# Substitutions in a nanobody against UPF0213 protein Dd703_3334

The target, UPF0213 protein Dd703_3334 from Enterobacterales: MTTSTTLWFLYILRTTGGQLYTGITTDVTRRLAQHQAGKGARSLRGKGALALVYHCVVNDRSAALKWEYRVKQLTKKQKERLVQTQPLHVADFFSRLRAD

The starting nanobody, numbered sequentially along its chain: QVQLVESGGGLVQPGGSLRLSCAASGFSFESEGGVFMGWFRQAPGQGLEAVAAIRLSDGSTYYADSVKGRFTISRDNSKNTLYLQMNSLRAEDTAVYYCAADFRYRGPVISHIIYWGQGTLVTVSS

Structure prediction before any mutation:
């Protein structure tokens, strides 16, 4: 069995109305196209143009799911701060929240 | 276009040190705001792990908990080269190390492309 590396990404989209959507994928470009075409998440259908406002590489699917859950628990203000800060890895953002 | 070439890997005993280099071409460290550069590693049978990163615009850094205090990321803008100084090496640091350049979103157009080097093998063994 050949071990292959599959990169997972955590990403955040902003809708025209300013709503933030958090997701995970192995291919951000393809996933964004699916969302824009109405073939992705139902909550994004009819929301106008979607902008990618954040992404980071995460280790694997299990880590991606854990980080997705934690980001989804953030308030909108906290998600906007995450987007503004643009941390290389989302874990850095959470480490700073705990220190506060 | 954008190319990243790693060097400096090799065999080292536990407790030893290595310095990895990543020569970049196709963009300039001084002119690219928003670019993050970093080191990732993949141990045998494991997934890819982010090790360290630096934001080129302001020099801010990130380190994985497993390497804090032992590894230092740095760059030399005049040589367009990223470095990883690895001290106090341990067997669990054995991996292929990859340099990456992450062109994050800038301006009104969504653009994100990650460029990767070929990797350099670091083996820590007695």

All structures and binding effects here were computed rather than measured, and are best read as plausible guesses.

## Trial 1: D102N

D102N, in the nanobody's CDR3, lowered predicted affinity relative to the starting design. Asparagine keeps roughly the shape of aspartate without its charge, so the carboxylate may have mattered, but neither version was placed reliably enough for contacts to be read.

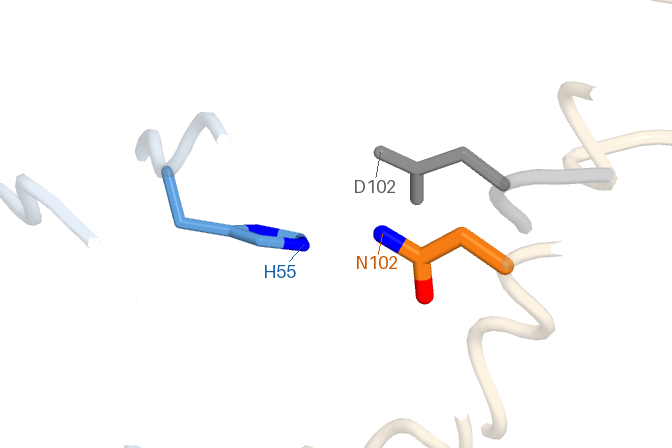
D102N near target His55, with the old side chain in gray, the new one in orange and the target in blue. Throughout, dashed lines are the polar contacts of just the one model drawn; the discussion ignores those that don't recur across predictions.

## Trial 2: D102L

D102L also underperformed the starting design in silico. The binding mode remained uncertain, leaving only the inference that aspartate offered something that neither an amide nor a hydrophobic side chain could.

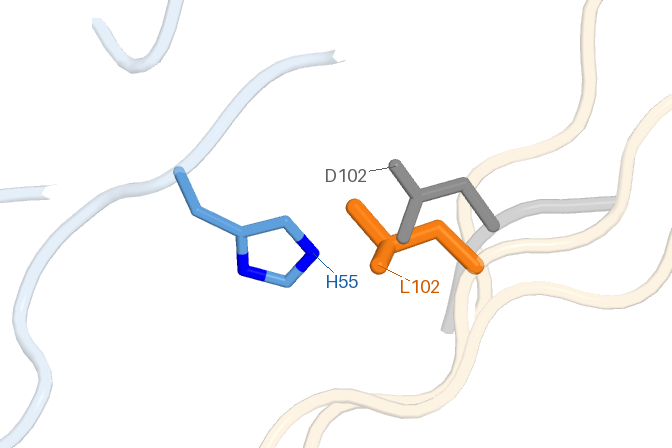
D102L beside target His55.

## Trial 3: F36H/H112F

F36H/H112F was predicted to bind more tightly and became the best design so far. The nanobody now took up a defined position, with His36 in CDR1 against target loop residue Leu88, and Phe112 in CDR3 against target Phe9, Val28 and His55. A phenyl ring plausibly suited that largely nonpolar patch of strand and helix residues, although this trial could not divide the credit between the substitutions.

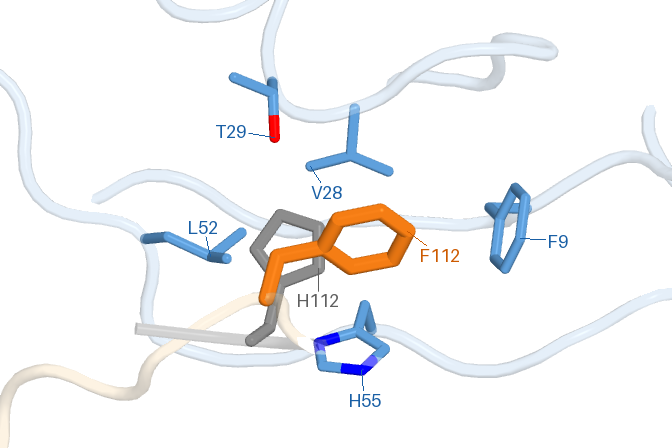
H112F among target Phe9, Val28, Thr29, Leu52 and His55.

## Trial 4: F112T

F112T gave a poorer predicted binder than the best design so far. With the ring that had rested on target Phe9, Val28 and His55 gone, the complex was no longer well defined. Threonine was probably too small and polar to cover that surface.

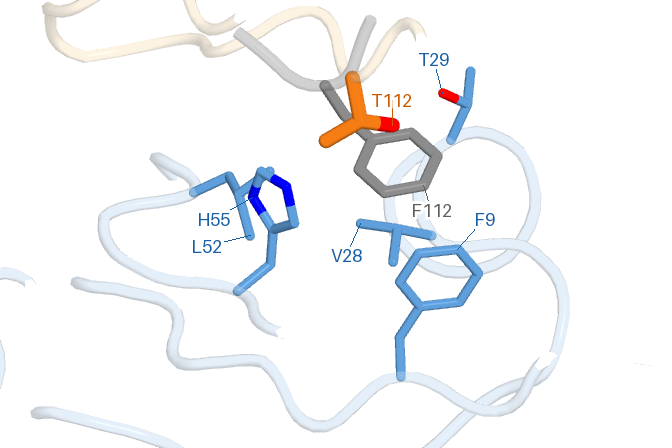
F112T with target Phe9, Val28, Leu52 and His55.

## Trial 5: F112Y

With F112Y, predicted affinity was lower. Tyrosine kept the contacts with target Phe9, Val28 and His55 and reached Leu52 as well, so lost packing was not the explanation. Its hydroxyl may have been costly to bury without a hydrogen-bond partner.

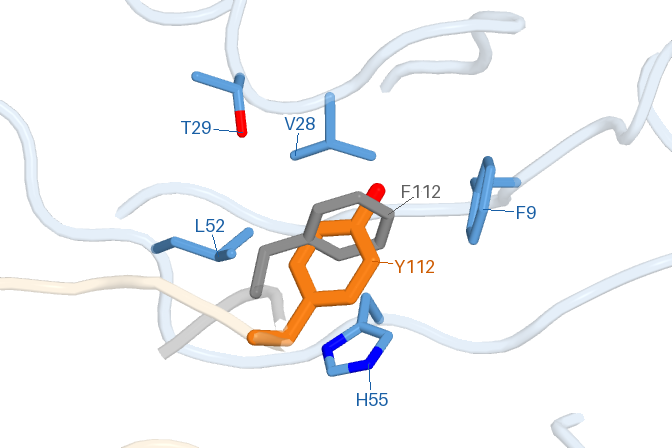
F112Y facing target Phe9, Val28, Leu52 and His55.

## Trial 6: H36Y/R55L

H36Y/R55L was less likely to bind, by the model. His36 had lain against target Leu88, and Arg55 in CDR2 had hydrogen-bonded to the backbone of target Gln86, whereas the variant could not be placed with confidence. A leucine side chain cannot make that bond and tyrosine needs more room than histidine, so either change could have been responsible.

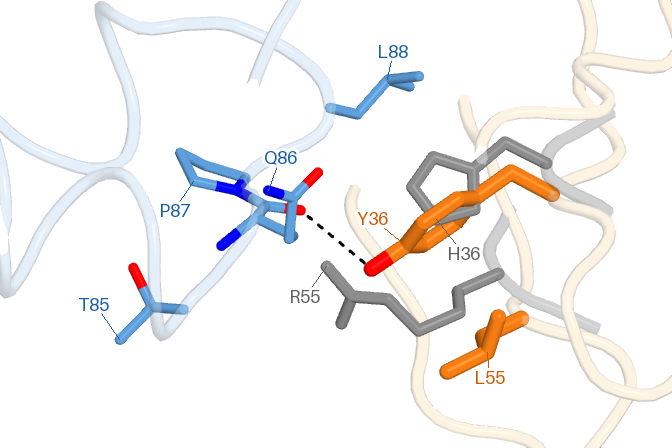
H36Y/R55L near target Thr85, Gln86, Pro87 and Leu88.

## Trial 7: R55H/T61W

The CDR2 pair R55H/T61W was predicted to bind more weakly. The nanobody's new His55 leaned on target Leu88 but lacked arginine's bond to the Gln86 backbone. Thr61 had only grazed target Leu88, and the much larger tryptophan merely brushed Leu88 and Asp92. The missing hydrogen bond was a plausible cause, though it was not tested alone.

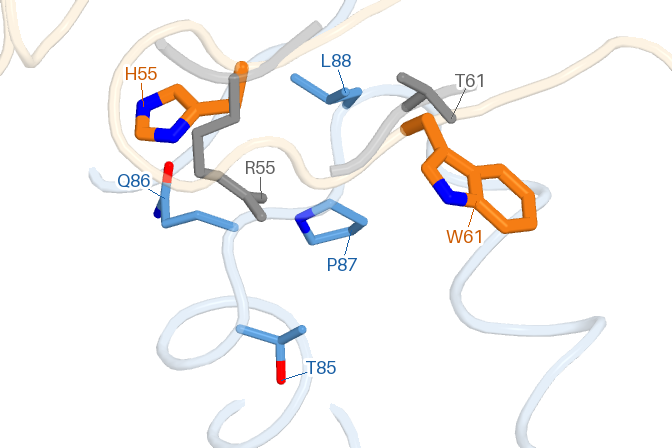
R55H/T61W alongside target Thr85, Gln86, Pro87 and Leu88.

## Trial 8: F112W

F112W underperformed the best design so far in silico. Tryptophan met target Phe9, Val28 and His55 just as phenylalanine had, so the contacts did not explain the difference. Together with tyrosine, it suggested a patch that preferred a compact, wholly nonpolar ring.

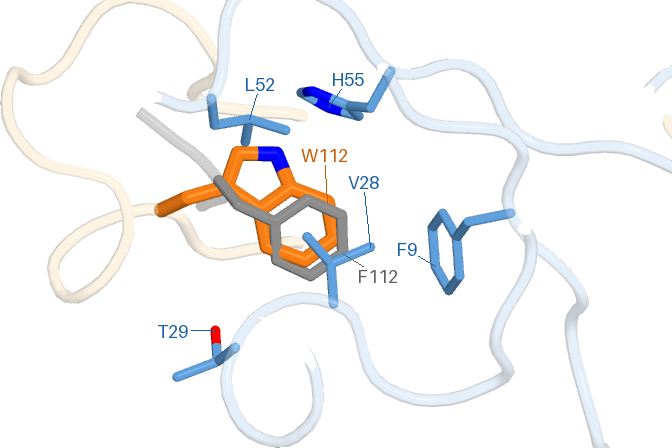
F112W among target Phe9, Val28, Leu52 and His55.

## Trial 9: R55S/R104S

Predicted affinity fell with R55S/R104S. Ser55 gave up the bond to the target's Gln86 backbone and only skimmed Leu88. In CDR3, Arg104 had lain along target His55 and hydrogen-bonded to its backbone and to Gln86, while Ser104 scarcely reached His55. Nanobody Tyr105 took over the packing and backbone bond at target His55, but apparently could not make up for shortening both arginines.

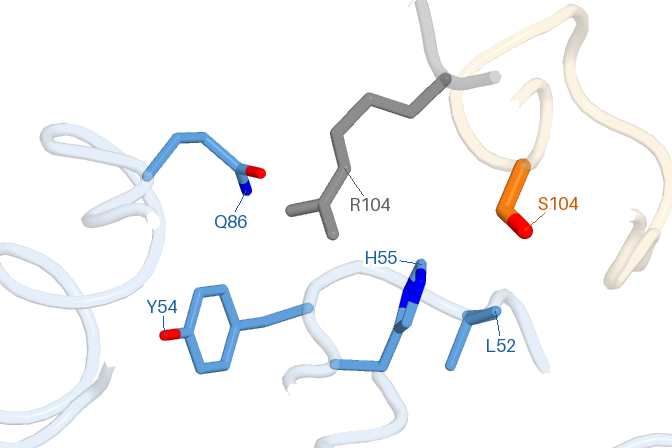
R104S with target Leu52, Tyr54, His55 and Gln86.

## Trial 10: F112R

F112R made the nanobody a poorer predicted binder. Where phenylalanine had covered target Phe9, Val28 and His55, arginine found no lasting partner. Its charged tip was presumably better accommodated in water than on that patch.

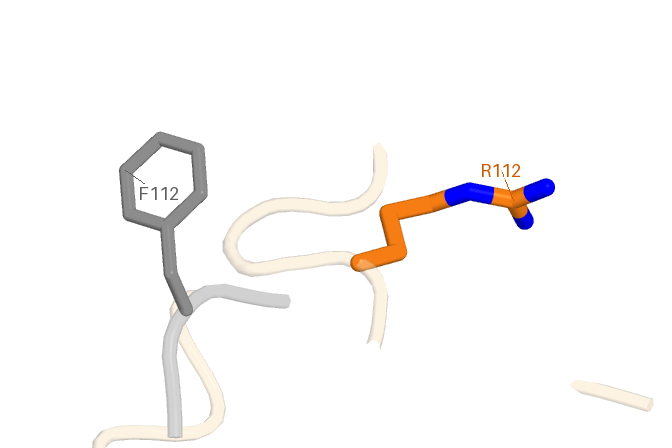
F112R, with the old binder laid onto the new pose and no target residue close enough to draw.

## Trial 11: G34N

G34N, in CDR1, was predicted to bind far more tightly and was carried forward. Neither glycine nor asparagine consistently touched the target, but nanobody framework residue Glu49 gained a contact with target Asn59. Replacing a flexible glycine may have steadied the loop and adjusted how the nanobody sat, though the contacts alone did not explain so large a gain.

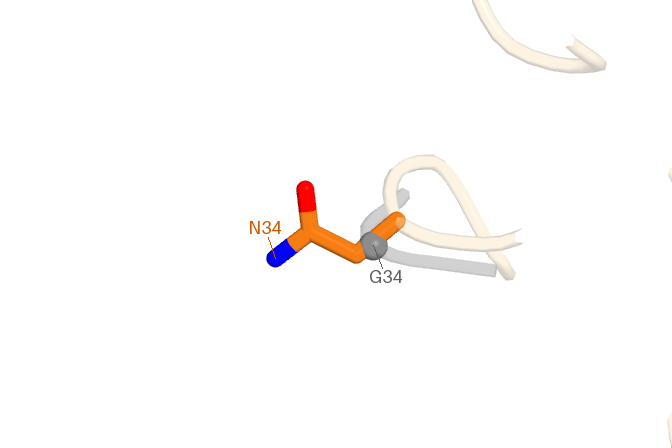
G34N, with no target residue near enough to show.

## Trial 12: I113K

I113K lowered predicted affinity relative to the new best design so far. This CDR3 position made no persistent target contact before or after, yet nanobody Glu49 lost its contact with target Asn59. The effect was probably indirect, perhaps because lysine supported the loop around Phe112 less well.

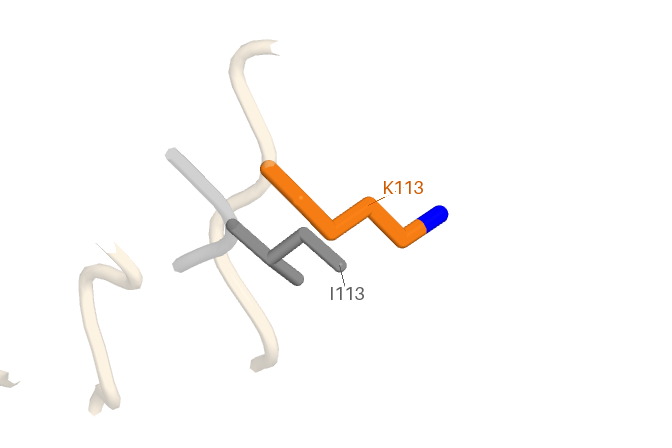
I113K, with no target residue within drawing distance.

## Trial 13: Y62V

Y62V, in CDR2, was predicted to bind far more weakly. Tyrosine had spanned target Leu88 and His89, while valine reached only Leu88, and nanobody Glu49 parted from target Asn59. Nanobody Tyr105 gained packing against target Leu52 and hydrogen bonds to the Val53 and Tyr54 backbones. Those additions apparently counted for less than a broad ring across the target loop.

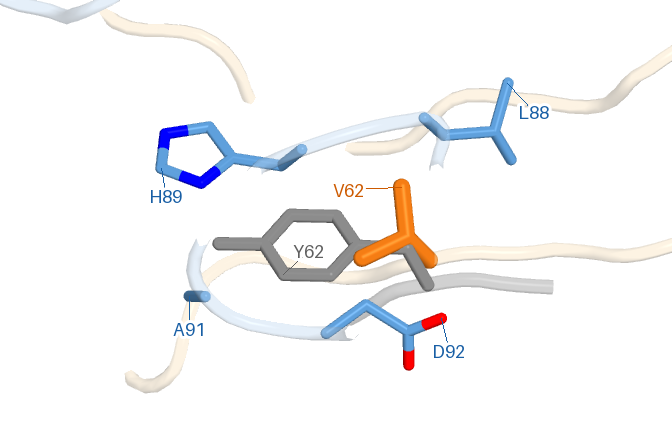
Y62V beside target Leu88, His89, Ala91 and Asp92.

## Trial 14: R104F

R104F left predicted affinity about the same and was not kept. Arginine's hydrogen bonds to target His55 and Gln86 gave way to ring packing along the target strand from Leu52 to His55, and nanobody Arg55 picked up a contact with target Leu88. It looked like an even exchange of polar bonds for buried surface.

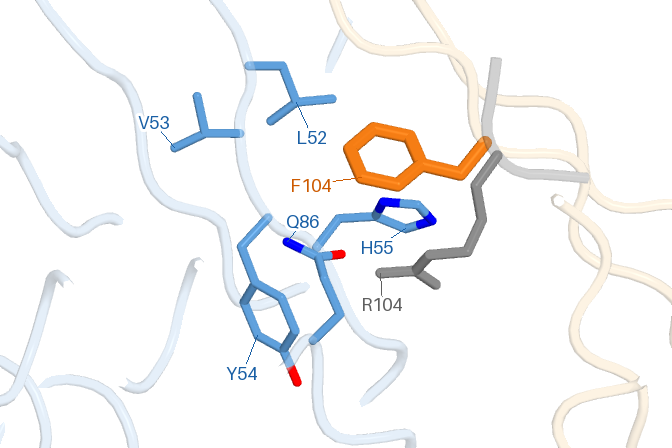
R104F with target Leu52, Val53, Tyr54, His55 and Gln86.

## Trial 15: I110G

I110G, in CDR3, outperformed the best design so far in silico and replaced it. Isoleucine had made no stable contact, and glycine only brushed target Leu52. However, neighboring Val109 now formed a main-chain hydrogen bond with the backbone of target Leu52, and nanobody Tyr62 extended its packing to target Asp92. Glycine's small size and flexibility may have let the loop settle against the target strand.

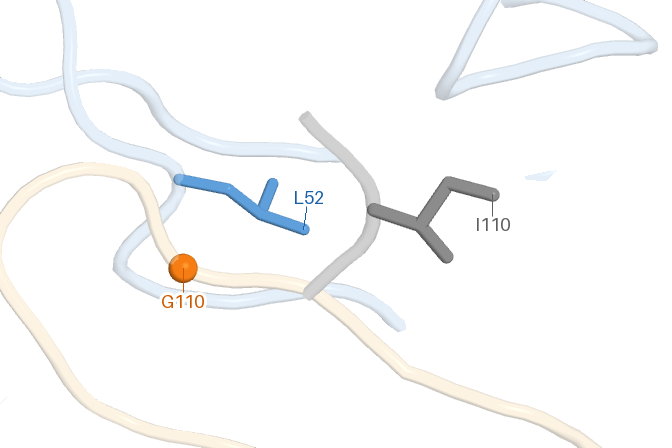
I110G near target Leu52, with the old binder laid onto the new pose.

## Trial 16: R106Y

R106Y was predicted to bind about equally well, so Arg106 stayed in CDR3. Arginine had made only glancing contact with target Val53 and Gln86. Tyrosine lay against target Leu52 through His55 and Gln86, and hydrogen-bonded to both the backbone and side chain of His55. Why this brought no gain was unclear, though stripping water from polar groups may have offset it.

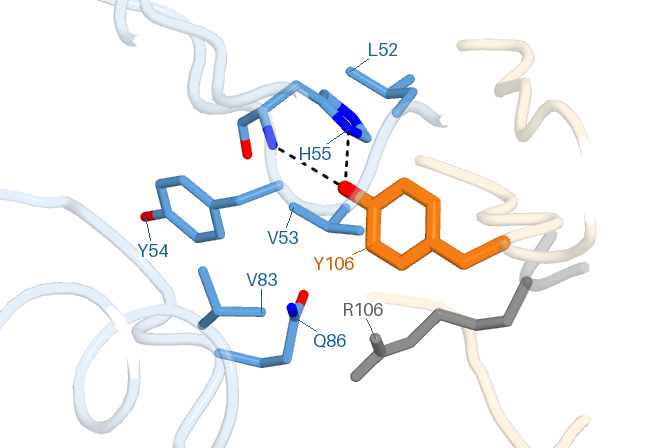
R106Y among target Leu52, Val53, Tyr54, His55, Val83 and Gln86.

## Trial 17: F112D/I114G

F112D/I114G was far less likely to bind, by the model. Phe112 had covered target Phe9, Val28, Leu52 and His55, with nanobody Ile114 also resting on Phe9, and the variant had no dependable binding mode. Introducing a charge while removing a nearby nonpolar side chain probably dismantled this hydrophobic cluster, though the two effects could not be separated.

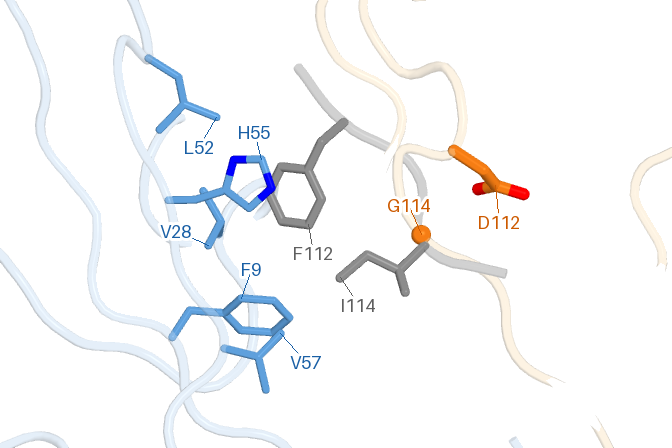
F112D/I114G laid onto the earlier design's pose, with target Phe9, Val28, Leu52, His55 and Val57.

## The final design and what the target favors

The best design overall came from trial 15. It carried G34N/F36H/I110G/H112F, had a confidently modelled interface and was predicted to bind far more tightly than the start.

Its sequence: QVQLVESGGGLVQPGGSLRLSCAASGFSFESEGNVHMGWFRQAPGQGLEAVAAIRLSDGSTYYADSVKGRFTISRDNSKNTLYLQMNSLRAEDTAVYYCAADFRYRGPVGSFIIYWGQGTLVTVSS

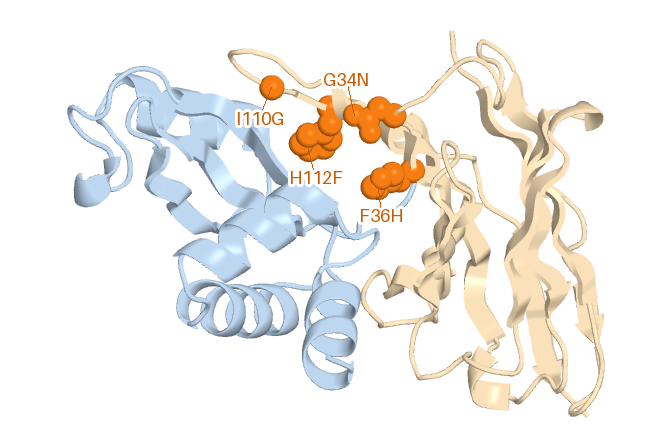
The final complex, with the target in pale blue, the binder in pale orange and side chains that differ from the start as orange spheres.

The predictions favored nonpolar cover for target Phe9, Val28, Leu52 and His55, supplied by nanobody Phe112 with Ile114 alongside. Phenylalanine did better there than smaller, charged or bulkier aromatic replacements. At the target loop around Leu88, they favored the nanobody's large Tyr62 ring, accompanied by His36 and Ala53, with Arg55 as a long hydrogen-bond donor to the target's Thr85 and Gln86 backbones. The evidence for His36 and Arg55 came only from paired substitutions.

Target His55 took hydrogen bonds from nanobody Asp102 and Arg104. Aspartate was preferred at 102, although it was tested only before the binding mode settled, while 104 and 106 each accepted arginine or an aromatic ring. The framework completed the interface with untested contacts: Phe40 with target Val57, Gln42 with Thr5, Glu49 with Asn59, and Trp116 with Met1 and Leu7.

Nanobody loop positions with little direct contact mattered too, with asparagine favored at 34, glycine at 110 and isoleucine over lysine at 113. The predictions argued against shrinking the rings at 62 and 112, bringing charge to the nonpolar patch, or assuming that extra contacts must make a better design.